Engineer: How does a helical minibinder grip a surface where exposed hydrophobic side chains lie among lysines and arginines? The target is a PUA domain-containing protein from Phycisphaerae.

Target sequence: MSEHLTSRKCWIAHTLRSRGKLIIDDGARIALCEHGKSLLPSGITAVDGTFRKGDTVAVLDRQGREIARGMTNYSAAQVLKIKGLKSTQIAKALGESPYDEVIHRNNMTLR

Starting binder: SNEVELSDEEIEIAKKVLLKKYGNEKFSDEFVELFKKDAKYFDKFLEIALKFLENENDDDLKFKLRMILFKVADKYDN

Backbone model:
Amino acid sequence: MSEHLTSRKCWIAHTLRSRGKLIIDDGARIALCEHGKSLLPSGITAVDGTFRKGDTVAVLDRQGREIARGMTNYSAAQVLKIKGLKSTQIAKALGESPYDEVIHRNNMTLR
Amino acid sequence: SNEVELSDEEIEIAKKVLLKKYGNEKFSDEFVELFKKDAKYFDKFLEIALKFLENENDDDLKFKLRMILFKVADKYDN
């Protein structure tokens, strides 16, 4: 068994997976996959399913391929309000801005 | 040292999980110190914590515990 397939973050993300999905643009895909960056609201183009703060959600590219899983800092309803916005705009949209990222890089595993 | 650093709150959450599983405060204290230094003990804690999360209804506690799991896992994966 490959060590890549048995990483601890992969185990957590797989076990705690919800049915929620976030679809991201190509810029965000490159930022996540090539530069190890966190997922910001500005890179999200669509939200599918329901989920709560702290759920593990799938991150899909524009073709619907799952490229990552991670713990969301925001519910589905909150992400719908902030998708496409800069992190500096979250407080205006939600009334608070406890997190700049929708999914922090430390709480995410790439496929 | 490759020891994982946990806040007092994170330690208390981890101890709560272990106390529910084992019912022994001293053992739970020792277990937390072990998994901070040794990935094998963290892997056991992770198994216990994932089961704890299945039946836990406190959303704030679940959020914080999941953050702990990712934080420690990230340290040991890298």
């Amino acid at each position: 068994m490959s060590e890549h397939l048995t990483s601890r973050k992969c185990w957590i993300a797989h076990t705690l997976r919800s049915r929620g999905k976030l679809i991201i643009d190509d810029g965000a895909r490159i930022a996540l996959c090539e530069h190890g960056k966190s997922l910001l609201p500005s890179g999200i183009t669509a939200v599918d399913g329901t989920f709560r703060k702290g759920d593990t959600v799938a991150v899909l590219d524009r073709q619907g391929r799952e490229i990552a899983r991670g713990m969301t800092n925001y519910s589905a309803a909150q992400v719908l309000k902030i998708k496409g916005l800069k992190s500096t705009q979250i407080a205006k949209a939600l009334g608070e801005s406890p997190y700049d990222e929708v999914i922090h890089r430390n709480n995410m595993t790439l496929r | 040292s490759n020891e994982v650093e946990l806040s007092d709150e994170e330690i208390e959450i981890a101890k709560k999980v272990l106390l529910k599983k084992y019912g022994n405060e001293k053992f739970s204290d020792e277990f937390v110190e072990l998994f901070k230094k040794d990935a094998k003990y963290f892997d056991k804690f992770l198994e216990i914590a994932l089961k704890f999360l299945e039946n836990e209804n406190d959303d704030d506690l679940k959020f914080k515990l999941r953050m702990i799991l990712f934080k420690v896992a990230d340290k040991y994966d890298n």

Analyst: All structures and binding effects here are computed, not measured. Initially, the binder's third helix lies against the target's Arg8, Trp11, Ile12, Thr15 and Leu16. Its fourth helix covers Ile12 and Met71, with acidic residues meeting target Arg8, Lys9 and Arg52.

Engineer: Is this binder improved by A39P with L50I, both in the third helix?

Analyst: It appears not; predicted binding is about unchanged. Pro39 only grazes target Arg8, as alanine does, and Ile50 keeps leucine's contacts with target Trp11, Thr15 and Leu16. Binder Asp77 loses its salt bridge to Arg8. Neither substitution is kept.

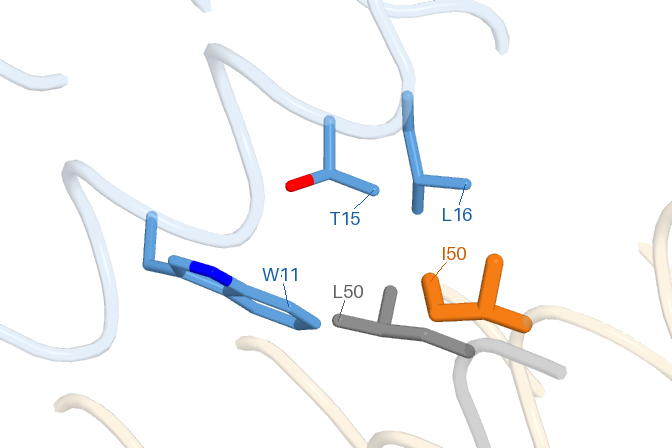
L50I beside target Trp11, Thr15 and Leu16, with the old side chain gray, the new one orange and target residues blue. Throughout, dashed lines are the polar contacts of just the one model drawn; the discussion ignores those that don't recur across predictions.

Engineer: Does L50M favour binding or disfavour it?

Analyst: The prediction disfavours it. Met50 additionally reaches target Ile12, but binder Leu53 leaves target Leu16, and the Asp77 bridge to Arg8 disappears. Those losses may outweigh the gain, and leucine stays.

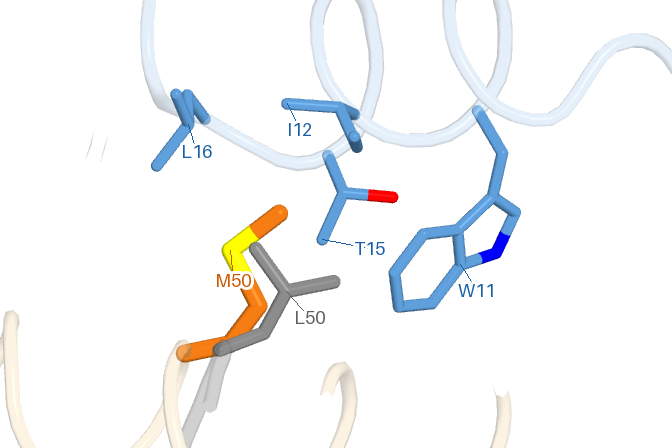
L50M with target Trp11, Ile12, Thr15 and Leu16.

Engineer: Would A73S, in the fourth helix, be preferred over the working design?

Analyst: No, the working design is predicted to bind far better. Ala73 nestles against target Arg8 and Lys9, whereas the serine variant has no reliable pose. A hydroxyl may be hard to accommodate there, and serine also supports helices less well.

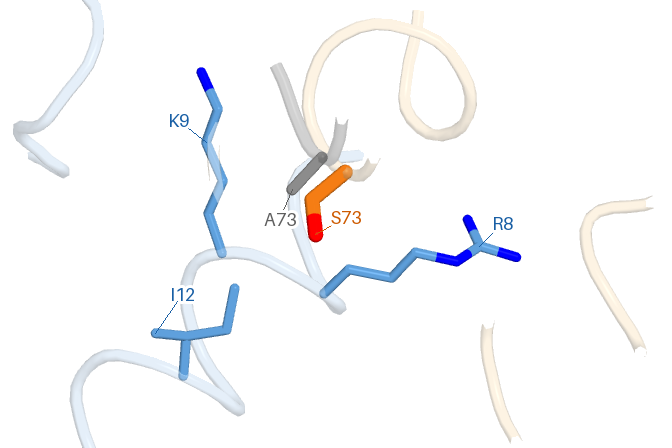
A73S with target Arg8, Lys9 and Ile12.

Engineer: Is the binder improved by R66K with F70Y, in that same helix?

Analyst: It appears so in the prediction, and both carry forward. Lys66 gives up arginine's salt bridge to target Asp55, keeps the Leu16 contact and the hydrogen bond to Gly54's backbone, and gains Met71. Tyr70 retains phenylalanine's contacts with target Ile12, Met71 and Asn107, adding Lys9. Binder Glu47 also meets target Trp11. This step cannot divide the credit.

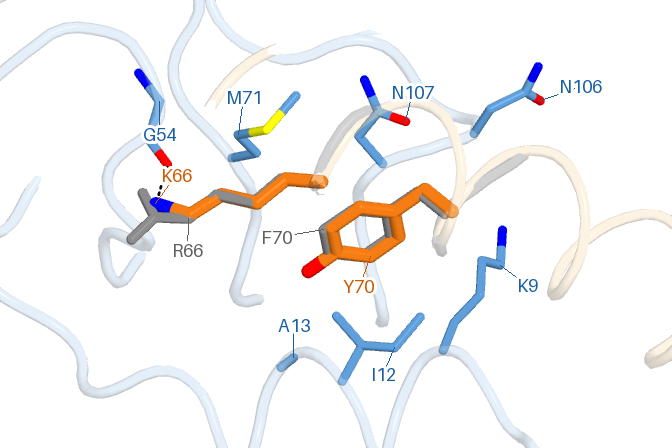
F70Y and R66K with target Lys9, Ile12, Gly54, Met71 and Asn107.

Engineer: Do F42Y and L69A, in the third and fourth helices respectively, favour binding?

Analyst: They strongly disfavour it, as modelled. Phe42 rests on target Arg8 and Leu69 just brushes target Ile12, but the variant finds no convincing placement. The added hydroxyl or the lost bulk could be responsible.

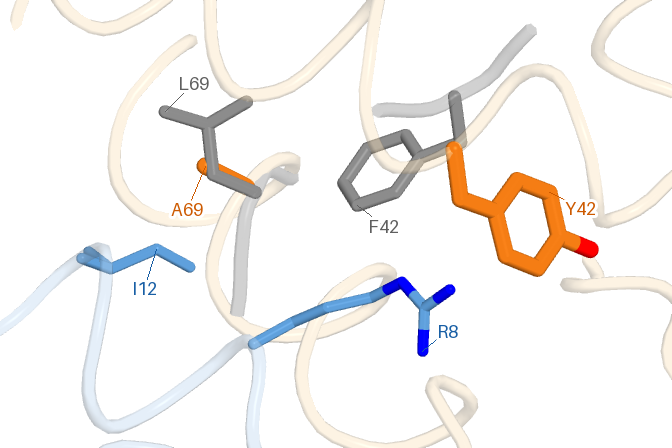
L69A and F42Y laid onto the earlier design's pose, beside target Arg8 and Ile12.

Engineer: Would D59E, in the fourth helix, be preferred?

Analyst: No; neither version is expected to bind better. Both acids form a salt bridge with Arg52 in a target loop, whose flexible side chain probably accommodates either length. Asp59 stays.

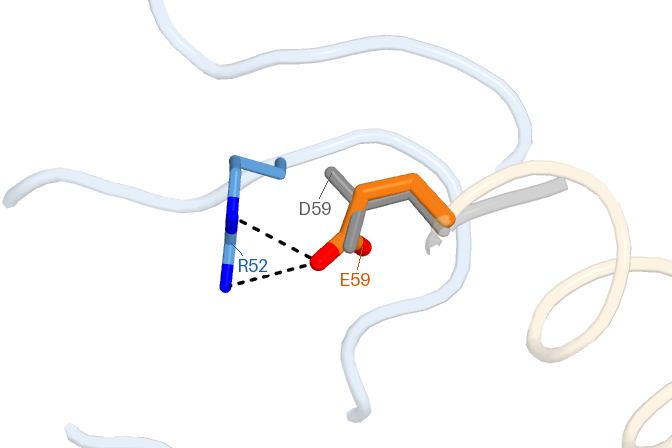
D59E with target Arg52.

Engineer: Is the binder improved by D74F, farther along that helix?

Analyst: It appears not; predicted binding worsens sharply. Asp74 lies against target Lys9 and forms a salt bridge with it. Phenylalanine removes that charge and adds a bulky ring, which may explain why no dependable pose emerges.

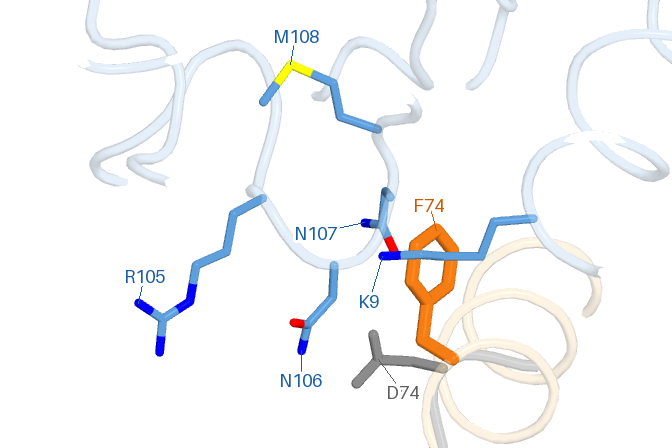
D74F laid onto the earlier design's pose, near target Lys9, Asn106 and Asn107.

Engineer: Does L69I with D74E favour binding or disfavour it?

Analyst: The pair is heavily disfavoured in the prediction. Leu69's light touch on target Ile12 and Asp74's bridge to target Lys9 give way to an uncertain pose. Hydrophobicity and charge are conserved, so shape may matter: isoleucine branches nearer the backbone, and glutamate is longer. Either could be at fault.

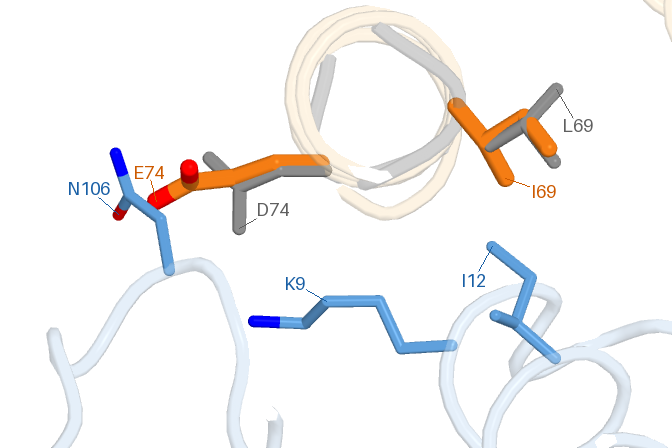
D74E and L69I laid onto the earlier design's pose, near target Lys9, Ile12 and Asn106.

Engineer: Would M67K, also in the fourth helix, be preferred?

Analyst: Yes, it is predicted to bind better and joins the working design. Lysine lies against target Met71 as methionine does, presumably using its hydrocarbon stem, and binder Leu69 now sits properly against target Ile12. That closer fit may help, though the contacts don't fully explain the gain.

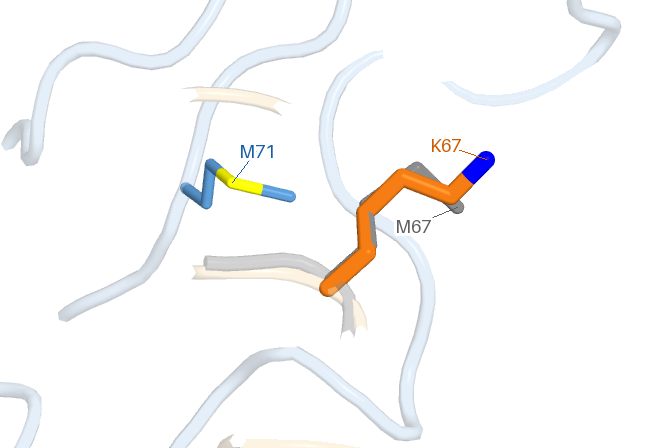
M67K with target Met71.

Engineer: Is this binder improved by L69S?

Analyst: It appears not; modelled binding is much worse. Small, polar serine replaces the leucine against target Ile12, and the pose becomes unreliable. Since variants carrying alanine or isoleucine here also fare poorly, leucine's particular shape may support the interface or the binder's own fold.

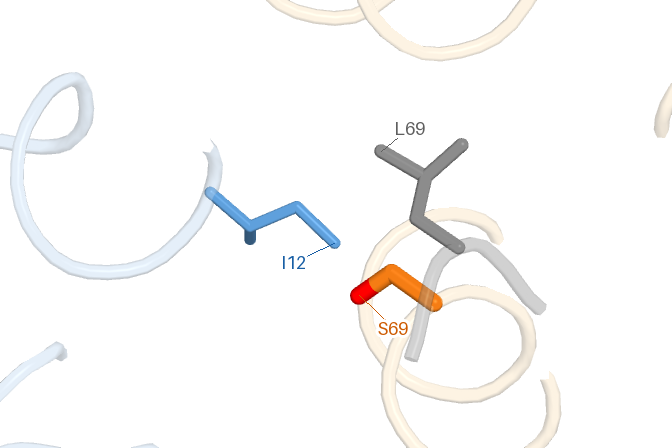
L69S laid onto the earlier design's pose, beside target Ile12.

Engineer: With Lys67 present, does D59E favour binding or disfavour it?

Analyst: Neither, the prediction suggests. Glutamate keeps the salt bridge and adds packing against target Arg52 without evident benefit, so aspartate remains.

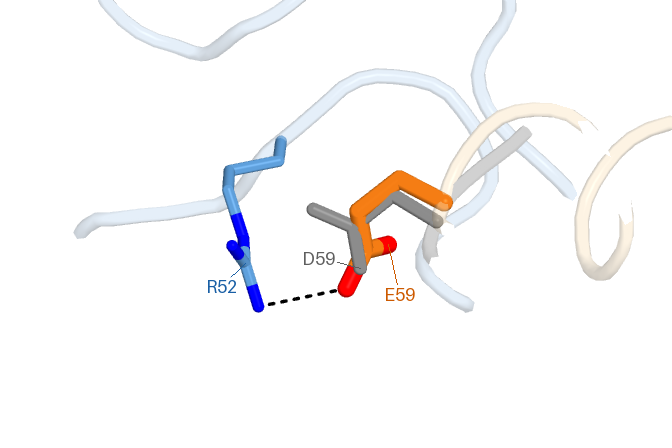
D59E with target Arg52.

Engineer: Would L50V with Y70Q be preferred?

Analyst: No, the working design is expected to bind far better. Shorter Val50 holds target Trp11 and Thr15 but misses Leu16. Tyr70 at this point touches target Lys9, Ile12, Asn106 and Asn107; glutamine meets only Met71 and Asn107. Binder Phe63 and Lys66 both lose Met71, and Lys66 loses Leu16. New contacts, including a salt bridge from binder Asp60 to target Lys53, apparently cannot offset the thinner hydrophobic packing.

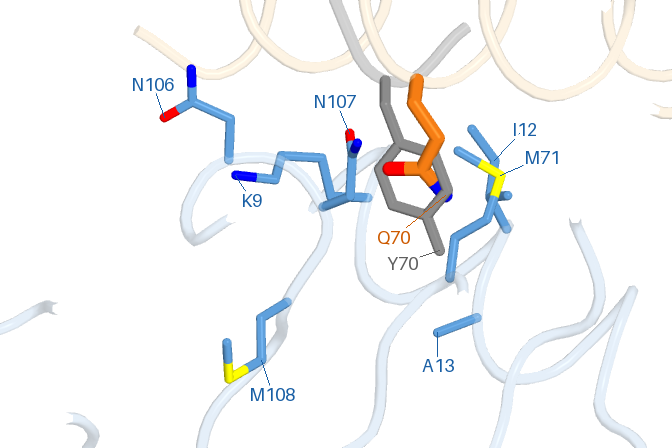
Y70Q with target Lys9, Ile12, Met71, Asn106 and Asn107.

Engineer: Is the binder improved by L50K?

Analyst: It appears not; predicted binding falls steeply. Lysine keeps target Trp11 and Thr15 but loses Leu16, and its charge probably suits this hydrophobic patch poorly. Binder Tyr70 gains target Met71, but Leu69 loses Ile12 and Asp77 its bridge to Arg8.

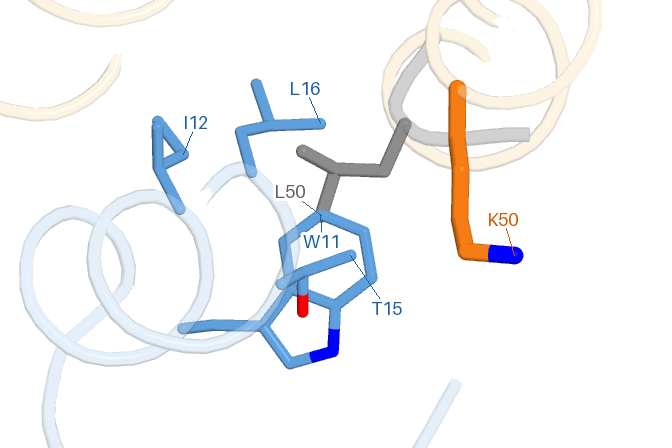
L50K with target Trp11, Ile12, Thr15 and Leu16.

Engineer: Do L46H and Y70H favour binding or disfavour it?

Analyst: They are computed to disfavour it severely. Leu46, in the third helix, covers target Trp11 and Ile12, and Tyr70 also lies on Ile12. With two histidines there is no trustworthy pose. More polar surroundings for Ile12 are a plausible cause, but neither substitution is isolated.

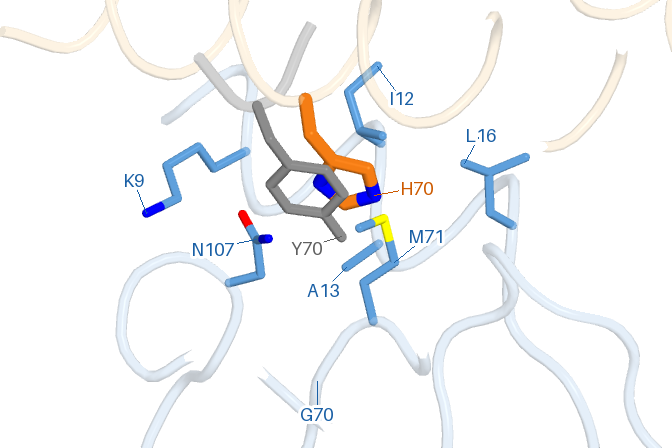
Y70H with target Lys9, Ile12, Met71 and Asn107.

Engineer: Would Y70F be preferred?

Analyst: No, the tyrosine version is predicted to bind far better. Phenylalanine keeps target Lys9, Ile12 and Asn107, exchanging Asn106 for Met71. Only the hydroxyl differs, so it evidently matters in this background. It may suit the polar asparagine loop, although no hydrogen bond from it is identified.

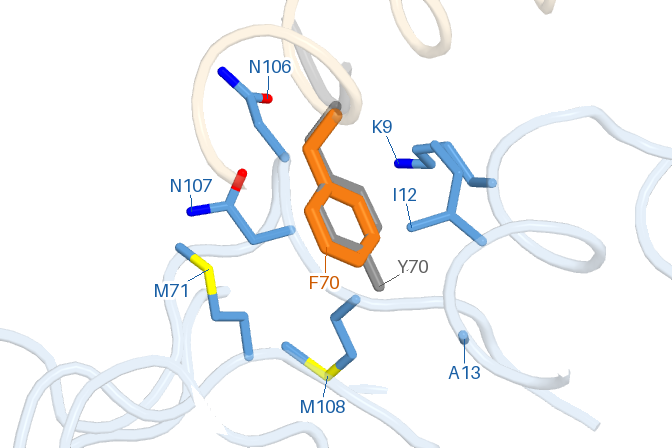
Y70F with target Lys9, Ile12, Met71, Asn106 and Asn107.

Engineer: Is the present working design improved by L50M?

Analyst: It appears so; predicted binding strengthens, and methionine is kept. It again adds target Ile12 to Trp11, Thr15 and Leu16, while binder Leu69 loses Ile12. The same substitution hurts the starting design, so its value seems to depend on the changes at 66, 67 and 70. The contacts don't establish how.

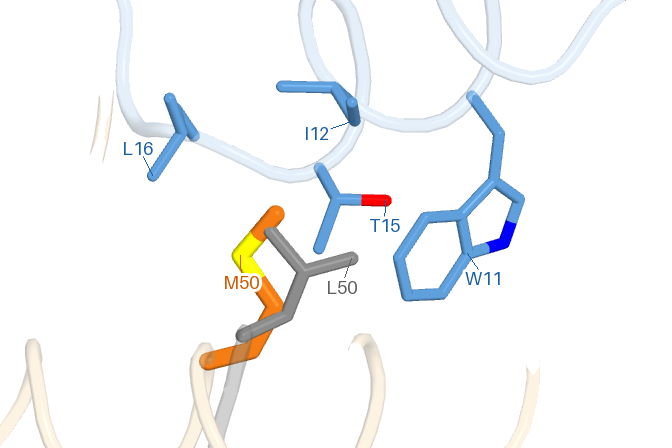
L50M with target Trp11, Ile12, Thr15 and Leu16.

Engineer: Does F42L with Y76W favour binding or disfavour it?

Analyst: The prediction disfavours it strongly. Phe42 and Tyr76, from the third and fourth helices, both press on target Arg8, whereas leucine and tryptophan scarcely reach it. Binder Leu46 also loses target Ile12. The original rings probably fit the arginine better, though their separate contributions are unknown.

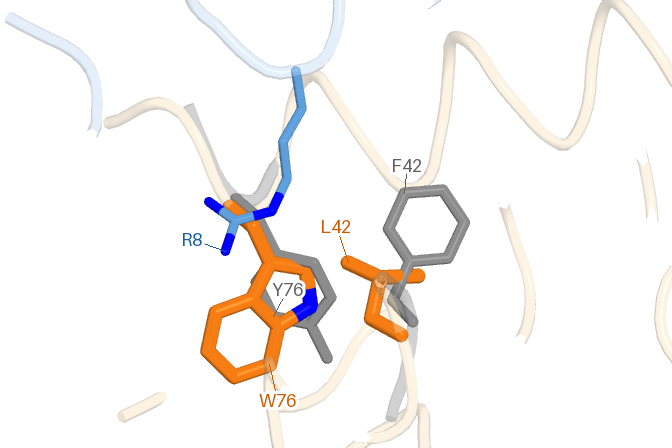
Y76W and F42L with target Arg8.

Engineer: Would K66Y be preferred?

Analyst: No, the working design is expected to bind far better. Lys66 runs along target Leu16 and Met71 and hydrogen-bonds to Gly54's backbone; with tyrosine, the binder has no credible pose. A rigid ring probably cannot follow the path open to lysine or arginine.

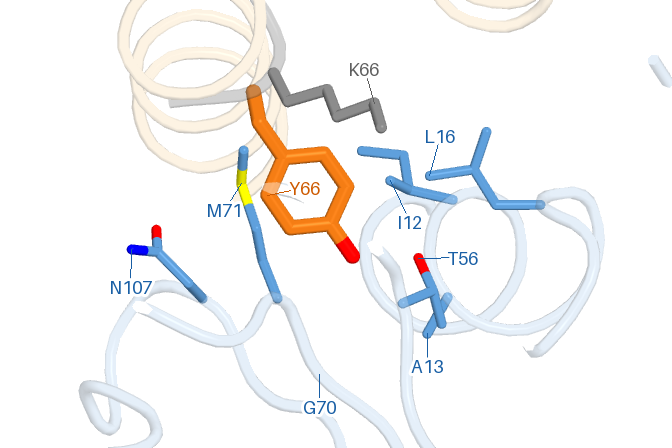
K66Y with target Ile12, Leu16, Gly70 and Met71.

Engineer: Which design comes out best overall?

Analyst: The one carrying L50M, R66K, M67K and F70Y. It is predicted to bind far better than the start, with a confidently modelled interface.

Final binder: SNEVELSDEEIEIAKKVLLKKYGNEKFSDEFVELFKKDAKYFDKFLEIAMKFLENENDDDLKFKLKKILYKVADKYDN

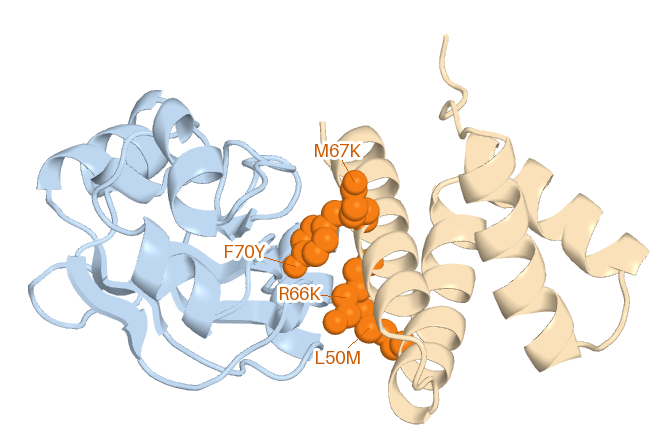
The final complex, with the target pale blue, the binder pale orange and side chains differing from the start as orange spheres.

Engineer: What does this target want from a binder?

Analyst: The predictions favour hydrophobic cover for target Trp11, Ile12, Thr15 and Leu16, supplied by binder Leu46 and, in this background, Met50. They favour tyrosine at binder position 70, between target Ile12 and Asn107, with slender lysines at 66 and 67 against target Met71, which binder Phe63 also covers.

Around target Arg8 and Lys9, they favour keeping binder Phe42, Tyr76 and the small Ala73, alongside the acids Asp43, Asp74 and Asp77. Either acid serves at binder position 59, opposite target Arg52. Leu69 is best retained even though its target contact comes and goes.

They argue against lysine at binder position 50, serine at 69 or 73, tyrosine at 66, phenylalanine at 74, and removing Tyr70's hydroxyl.